Client: The target is an archaeal 16S rRNA aminocarboxypropyltransferase.

Target sequence: MKLYAYRVGEDDPKKCTSMVLKRHGLLLILRRMSEIPKRSLVLNPESVTLLMPSDRVFAERYGLTVIDSSWKRSNRIFHVIKRGLHRKLPPLVAVNPINYGRIGFLSSAEALAAALYILGYPSEAEELLSKFKWGPNFLKVNRNALEEYRSSF

Starting binder: SKRRRYLEKLARYNFIEFKFLKLLLKIVEADDSDNSDEGKKKKAIIEKNLAKERDKALANYKFAIKALQ

Backbone model:
Amino acid sequence: MKLYAYRVGEDDPKKCTSMVLKRHGLLLILRRMSEIPKRSLVLNPESVTLLMPSDRVFAERYGLTVIDSSWKRSNRIFHVIKRGLHRKLPPLVAVNPINYGRIGFLSSAEALAAALYILGYPSEAEELLSKFKWGPNFLKVNRNALEEYRSSF
Amino acid sequence: SKRRRYLEKLARYNFIEFKFLKLLLKIVEADDSDNSDEGKKKKAIIEKNLAKERDKALANYKFAIKALQ
Repeated sequence: MKLYAYRVGEDDPKKCTSMVLKRHGLLLILRRMSEIPKRSLVLNPESVTLLMPSDRVFAERYGLTVIDSSWKRSNRIFHVIKRGLHRKLPPLVAVNPINYGRIGFLSSAEALAAALYILGYPSEAEELLSKFKWGPNFLKVNRNALEEYRSSF
Repeated sequence: SKRRRYLEKLARYNFIEFKFLKLLLKIVEADDSDNSDEGKKKKAIIEKNLAKERDKALANYKFAIKALQ
């Protein structure tokens, strides 16, 4: 499955999980909105459409895109981005050091891992998270709720 | 109408989120794998934040249901 991160603006490089994943060859950085694949799944916290396991067919064919932006910038950028099939994740616990314990304030790595898990790729989710010392804790906290979420459909 | 369809979607996903947050809070409350002082503090932070988001999702659901009446 192809993974993309559209990076918006100039973020702190040491806190950018998408750049860590890029360095490990696990995703491609997009510089322009036009590079977002037209039918990729785009993770959007402002969407009214929940990500469902059945969305797997779009992710397999067209990829999965996260918008890598500061949280205060995110509300504005999600109204501008038209490309892709926009989906919202369920409210999950963040375990990254910046937003630890906050609900829904996921890093790009956590968001991609949650989406992969919901779409039926738990091993890929674990691989992404393994690139961060704190990463495996994301599934320790959220796995059982994600399994129940998947079975709700 | 567009407004009614929006409110129906709002109600549906907030009810799903409410049920999901209830479950996640129960799972976190039952987790006793780290009983250190720091582990207990981290757990309490997560529990507080989950409870707040659960109540918000329920409130949003109730708002949408009332607006549909």

Consultant: All structures and binding outcomes here are computed predictions, not measurements.

Client: What does L to F at position 50 do? That binder leucine, in helix 2, packs against the target's V93 and I103.

Consultant: The design ranks far worse than the start, which remains our reference. No reliable pose emerges, but the ring may be too bulky for that spot.

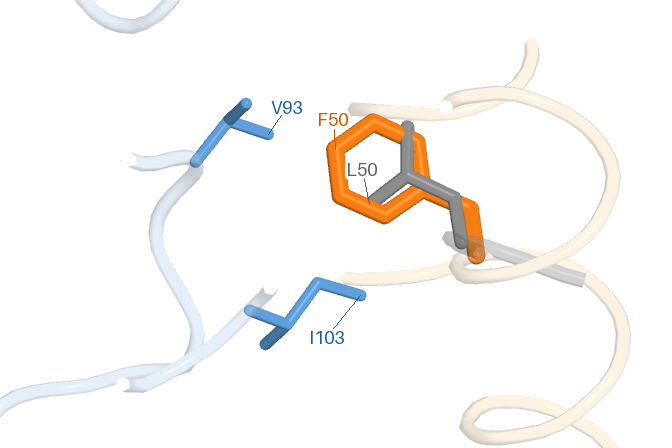
L to F at position 50, with the old side chain gray, the new one orange, and target V93 and I103 blue. Here and below, any dashes link polar atoms that lie close in one sampled model; the text follows the consensus of the predictions, so the two can differ.

Client: What about E to Y at position 17 with L to F at position 21, in helix 1? Both old residues touch target P91, and E17 forms a salt bridge with target K88.

Consultant: This pair ranks far worse. The binder cannot be placed with confidence; two added rings might crowd P91, though neither can be blamed alone.

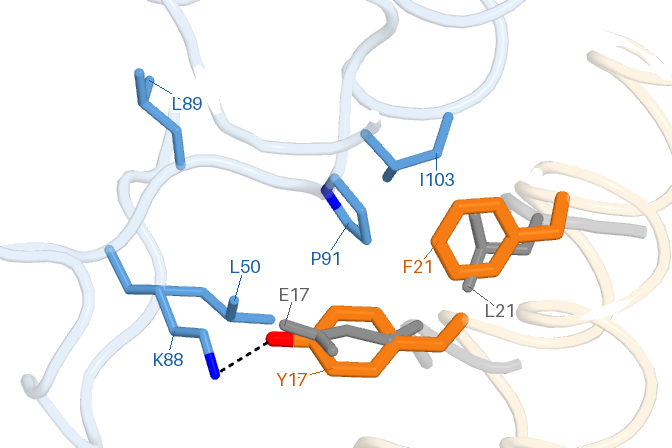
E to Y at position 17 and L to F at position 21, with target K88, P91 and I103.

Client: And Y to L at position 13 with L to Y at position 21? Y13 rests on target V48 and L50, and L21 on target P91.

Consultant: It ranks far worse. L13 touches target L50 and K88 but loses V48, while Y21 reaches target P91 and I103. Either the lost contact or the bulk at 21 could be responsible.

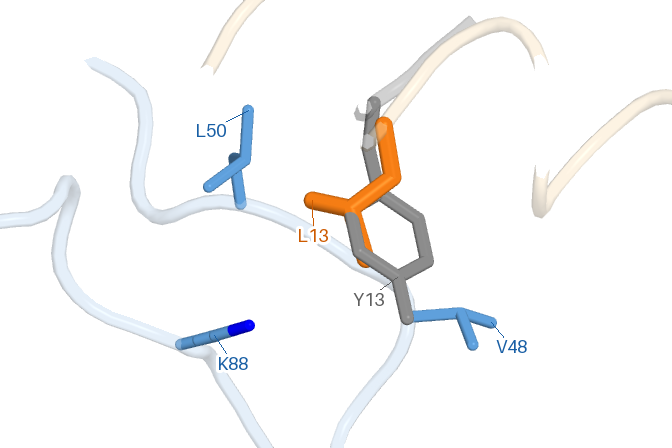
Y to L at position 13, with target V48, L50 and K88.

Client: In helix 2, E53 lies against target I103. How does E to L at position 53 fare?

Consultant: It ranks much worse, with no dependable pose. Leucine looks like a natural partner for isoleucine, so the contacts leave this unexplained.

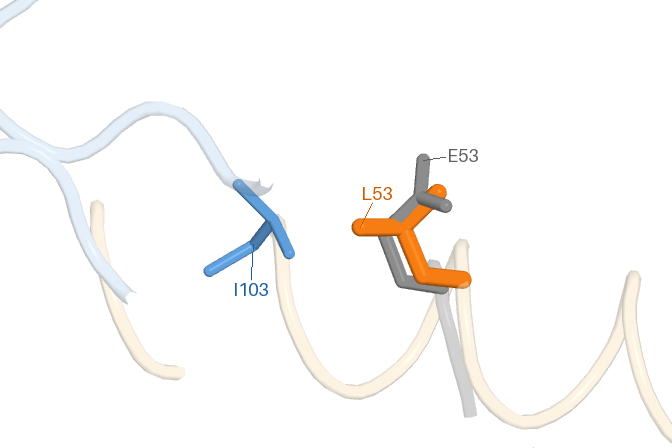
E to L at position 53, with target I103.

Client: In helix 1, L23 leans on target E148. What about L to N at position 23?

Consultant: That design ranks far better and becomes the reference. N23 hydrogen-bonds to E148, whose carboxylate probably prefers an amide donor to a greasy neighbor.

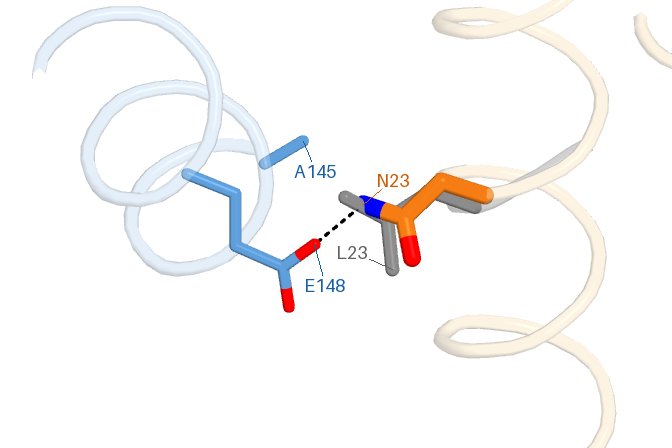
L to N at position 23, with target A145 and E148.

Client: What about E to R at position 17 with I to L at position 45? E17 pairs with target K88 and touches P91; I45, in helix 2, grazes target G101.

Consultant: It ranks better, so both swaps join N23 in the reference. R17 keeps P91 but puts a like charge near K88, and L45 only brushes target Y100 and G101. A new hydrogen bond from binder K9 to target T49 may help, but neither swap can take sole credit.

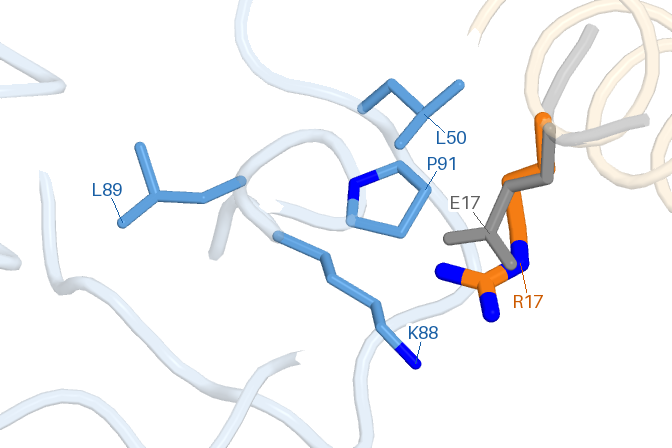
E to R at position 17, with target K88 and P91.

Client: L10, in helix 1, just skims target V48. How about L to M at position 10?

Consultant: The design ranks far worse. M10 has no lasting contact, binder K9 and Y13 leave V48, and K9 loses target T49. Meanwhile, binder D31 and D32 reach target N137 and K140, suggesting an unfavorable shift in pose.

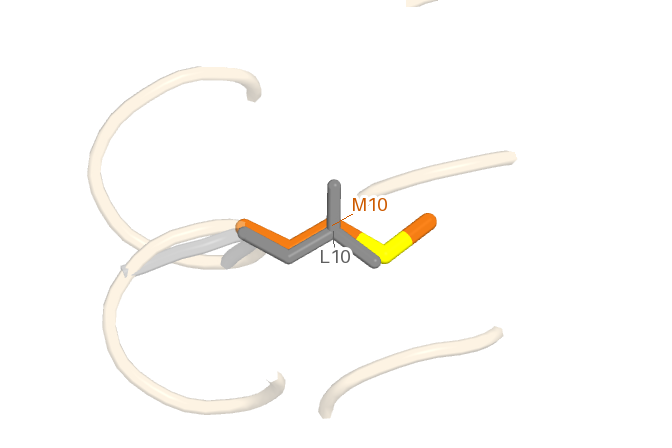
L to M at position 10, with the old binder laid onto the new pose.

Client: Y13 now touches target V48, L50 and K88, hydrogen-bonding to the lysine. And Y to M at position 13?

Consultant: It ranks about level, and the reference keeps tyrosine. M13 covers the same residues without the hydrogen bond, so packing seems to matter more than the hydroxyl.

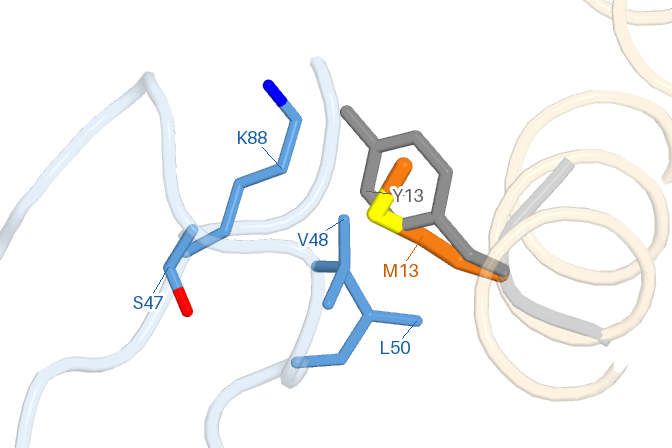
Y to M at position 13, with target V48, L50 and K88.

Client: What of R to K at position 12 with E to D at position 53? R12, in helix 1, hardly meets target M52, while E53 sits on target I103.

Consultant: Together they rank far worse. K12 makes no stable contact, D53 still touches I103, and binder K9 loses target V48 and T49. Both charges are preserved, so side-chain length or shape may matter at either site.

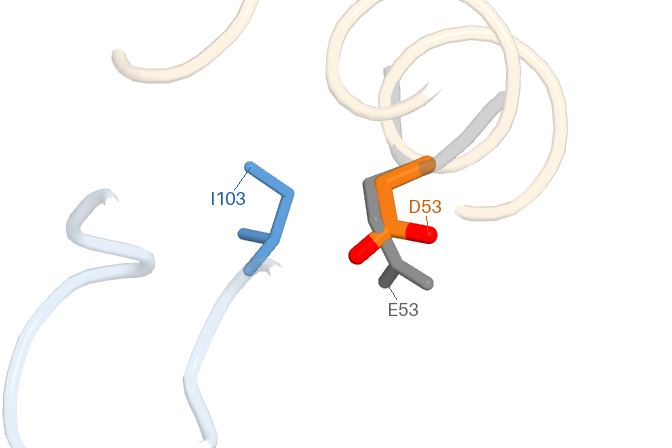
E to D at position 53, with target I103.

Client: In helix 2, I46 contacts target V93 and Y100. How does I to M at position 46 compare?

Consultant: It ranks worse, although M46 keeps both and adds target V141. The branched, less flexible isoleucine may fit more snugly.

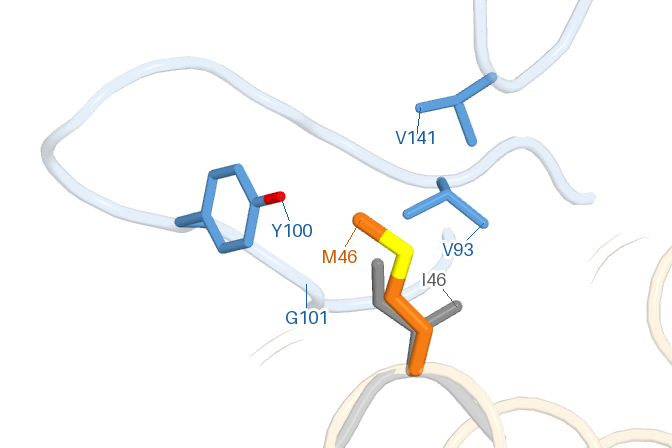
I to M at position 46, with target V93, Y100 and V141.

Client: R17 sits on target P91, near the positive K88. What about R to W at position 17?

Consultant: Tryptophan ranks worse. It removes the like charge and spreads over target L50 and K88 through P91, but binder K9 loses its bond to target T49. Accommodating the ring may disturb that end of the helix.

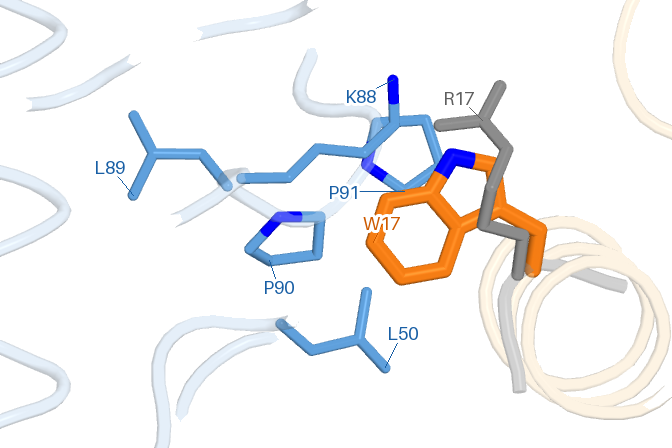
R to W at position 17, with target L50 and K88 through P91.

Client: And L to V at position 21 with N to R at position 23? L21 touches target P91, and N23 hydrogen-bonds to target E148.

Consultant: The combination ranks worse. V21 keeps P91 and R23 forms a salt bridge with E148, but binder Y13 leaves target V48 and K9 loses target T49. Those losses may outweigh the bridge; the swaps' effects cannot be separated.

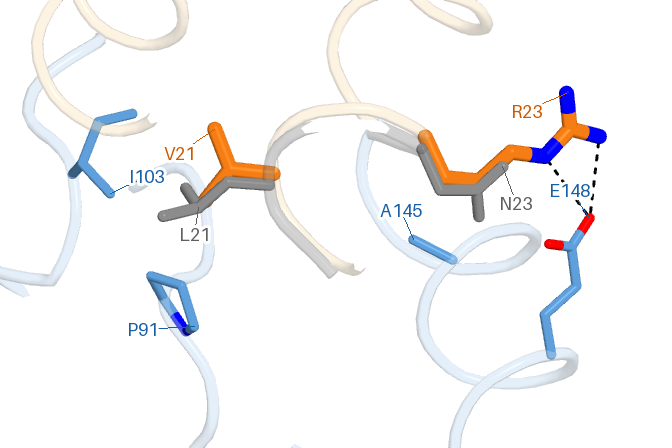
L to V at position 21 and N to R at position 23, with target P91 and E148.

Client: How about R to L at position 17 with I to Q at position 27? R17 lies by target K88 and P91; I27, further along helix 1, meets target N144 and A145.

Consultant: This design ranks worse. L17 touches target L50 and P91, and Q27 hydrogen-bonds to target E148 and the A145 backbone. Binder K9 loses its contacts, which these gains perhaps fail to offset.

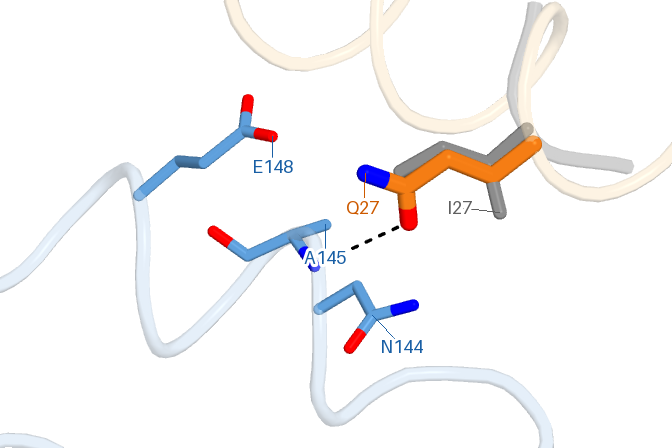
I to Q at position 27, with target N144, A145 and E148.

Client: F20, in helix 1, nestles among target P90, P91, L92, A145 and Y149. What does F to L at position 20 do?

Consultant: It ranks worse. L20 retains only P91 and Y149, so it probably underfills this hydrophobic patch.

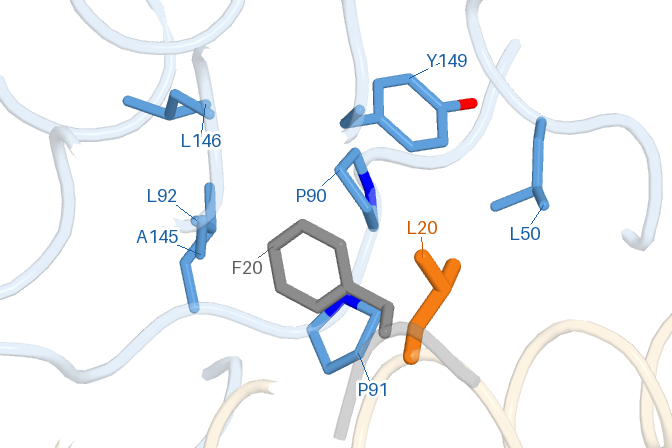
F to L at position 20, with target P90, P91, L92, A145 and Y149.

Client: And F to W at position 20, on that same patch?

Consultant: That one ranks far worse. W20 hydrogen-bonds to the target's P91 backbone but loses L92, and binder K9 and Y13 slip off target V48. The larger ring likely pushes the helix out of place.

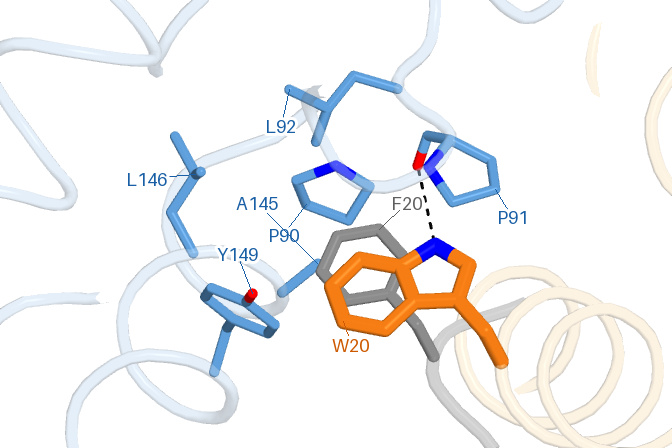
F to W at position 20, with target P90, P91, L92, A145 and Y149.

Client: Binder L50 still touches target V93 and I103. How does L to F at position 50 fare in the current reference?

Consultant: Again it ranks far worse and yields no trustworthy pose, consistent with too little room for a ring in either background.

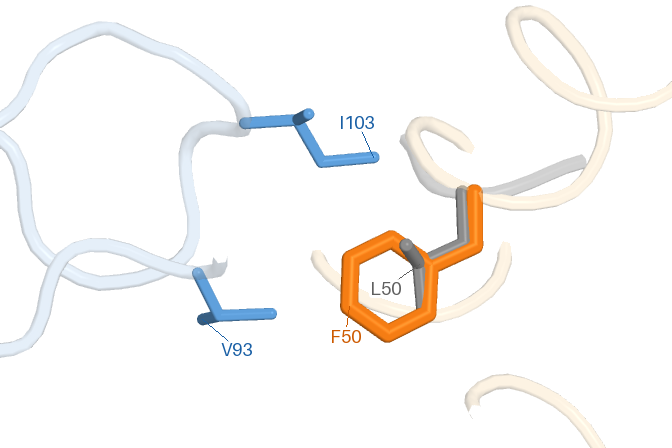
L to F at position 50, with target V93 and I103.

Client: What about I to Y at position 27, where isoleucine rests on target N144 and A145?

Consultant: Tyrosine ranks worse. It keeps both and hydrogen-bonds to target E148, yet binder K9 loses target V48 and T49. A gain at one end of the helix may cost contact at the other.

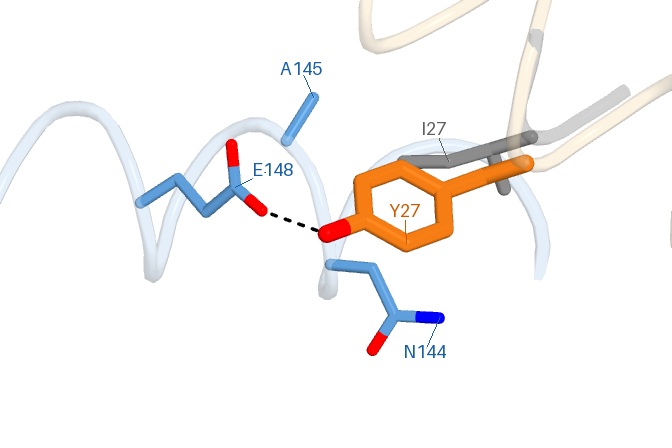
I to Y at position 27, with target N144, A145 and E148.

Client: And Y to R at position 13 with L to I at position 50? Y13 covers target V48, L50 and K88; the binder's L50 meets target V93 and I103.

Consultant: The pair ranks worse. R13 trades its packing for a like charge near K88, and I50 keeps only I103. Either could account for the drop.

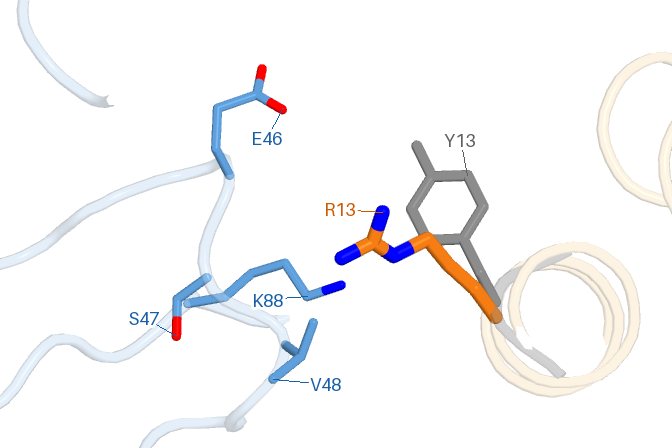
Y to R at position 13, with target V48 and K88 and the old binder laid onto the new pose.

Client: Which design ranks best overall?

Consultant: The one carrying L to N at position 23, E to R at position 17 and I to L at position 45. It ranks far better than the start, with a confidently predicted interface.

Final binder: SKRRRYLEKLARYNFIRFKFLKNLLKIVEADDSDNSDEGKKKKALIEKNLAKERDKALANYKFAIKALQ

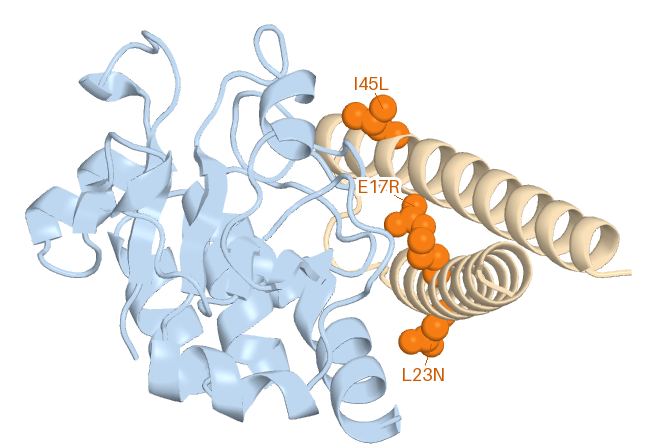
The whole final complex, target pale blue and binder pale orange, with side chains that differ from the start as orange spheres.

Client: So what does this target want from a binder?

Consultant: The predictions favor closely fitted hydrophobic side chains: binder F20 between the target's P90 to L92 loop and its A145 and Y149, with I46 and L50 against target V93. Binder I16, L21, L24 and I27 extend that surface, and position 13 accepts tyrosine or methionine.

Among polar residues, they favor asparagine at 23 facing target E148, and keeping E53. Binder K9 reaching target T49 may help, though one design holds level without that bond, and R17 is supported only alongside L45.

They disfavor a ring at 50, leucine or tryptophan at 20, methionine at 10 or 46, and large aromatics at 17, 27 and possibly 21. An added contact or hydrogen bond often comes with losses elsewhere, so judge each swap across the whole interface.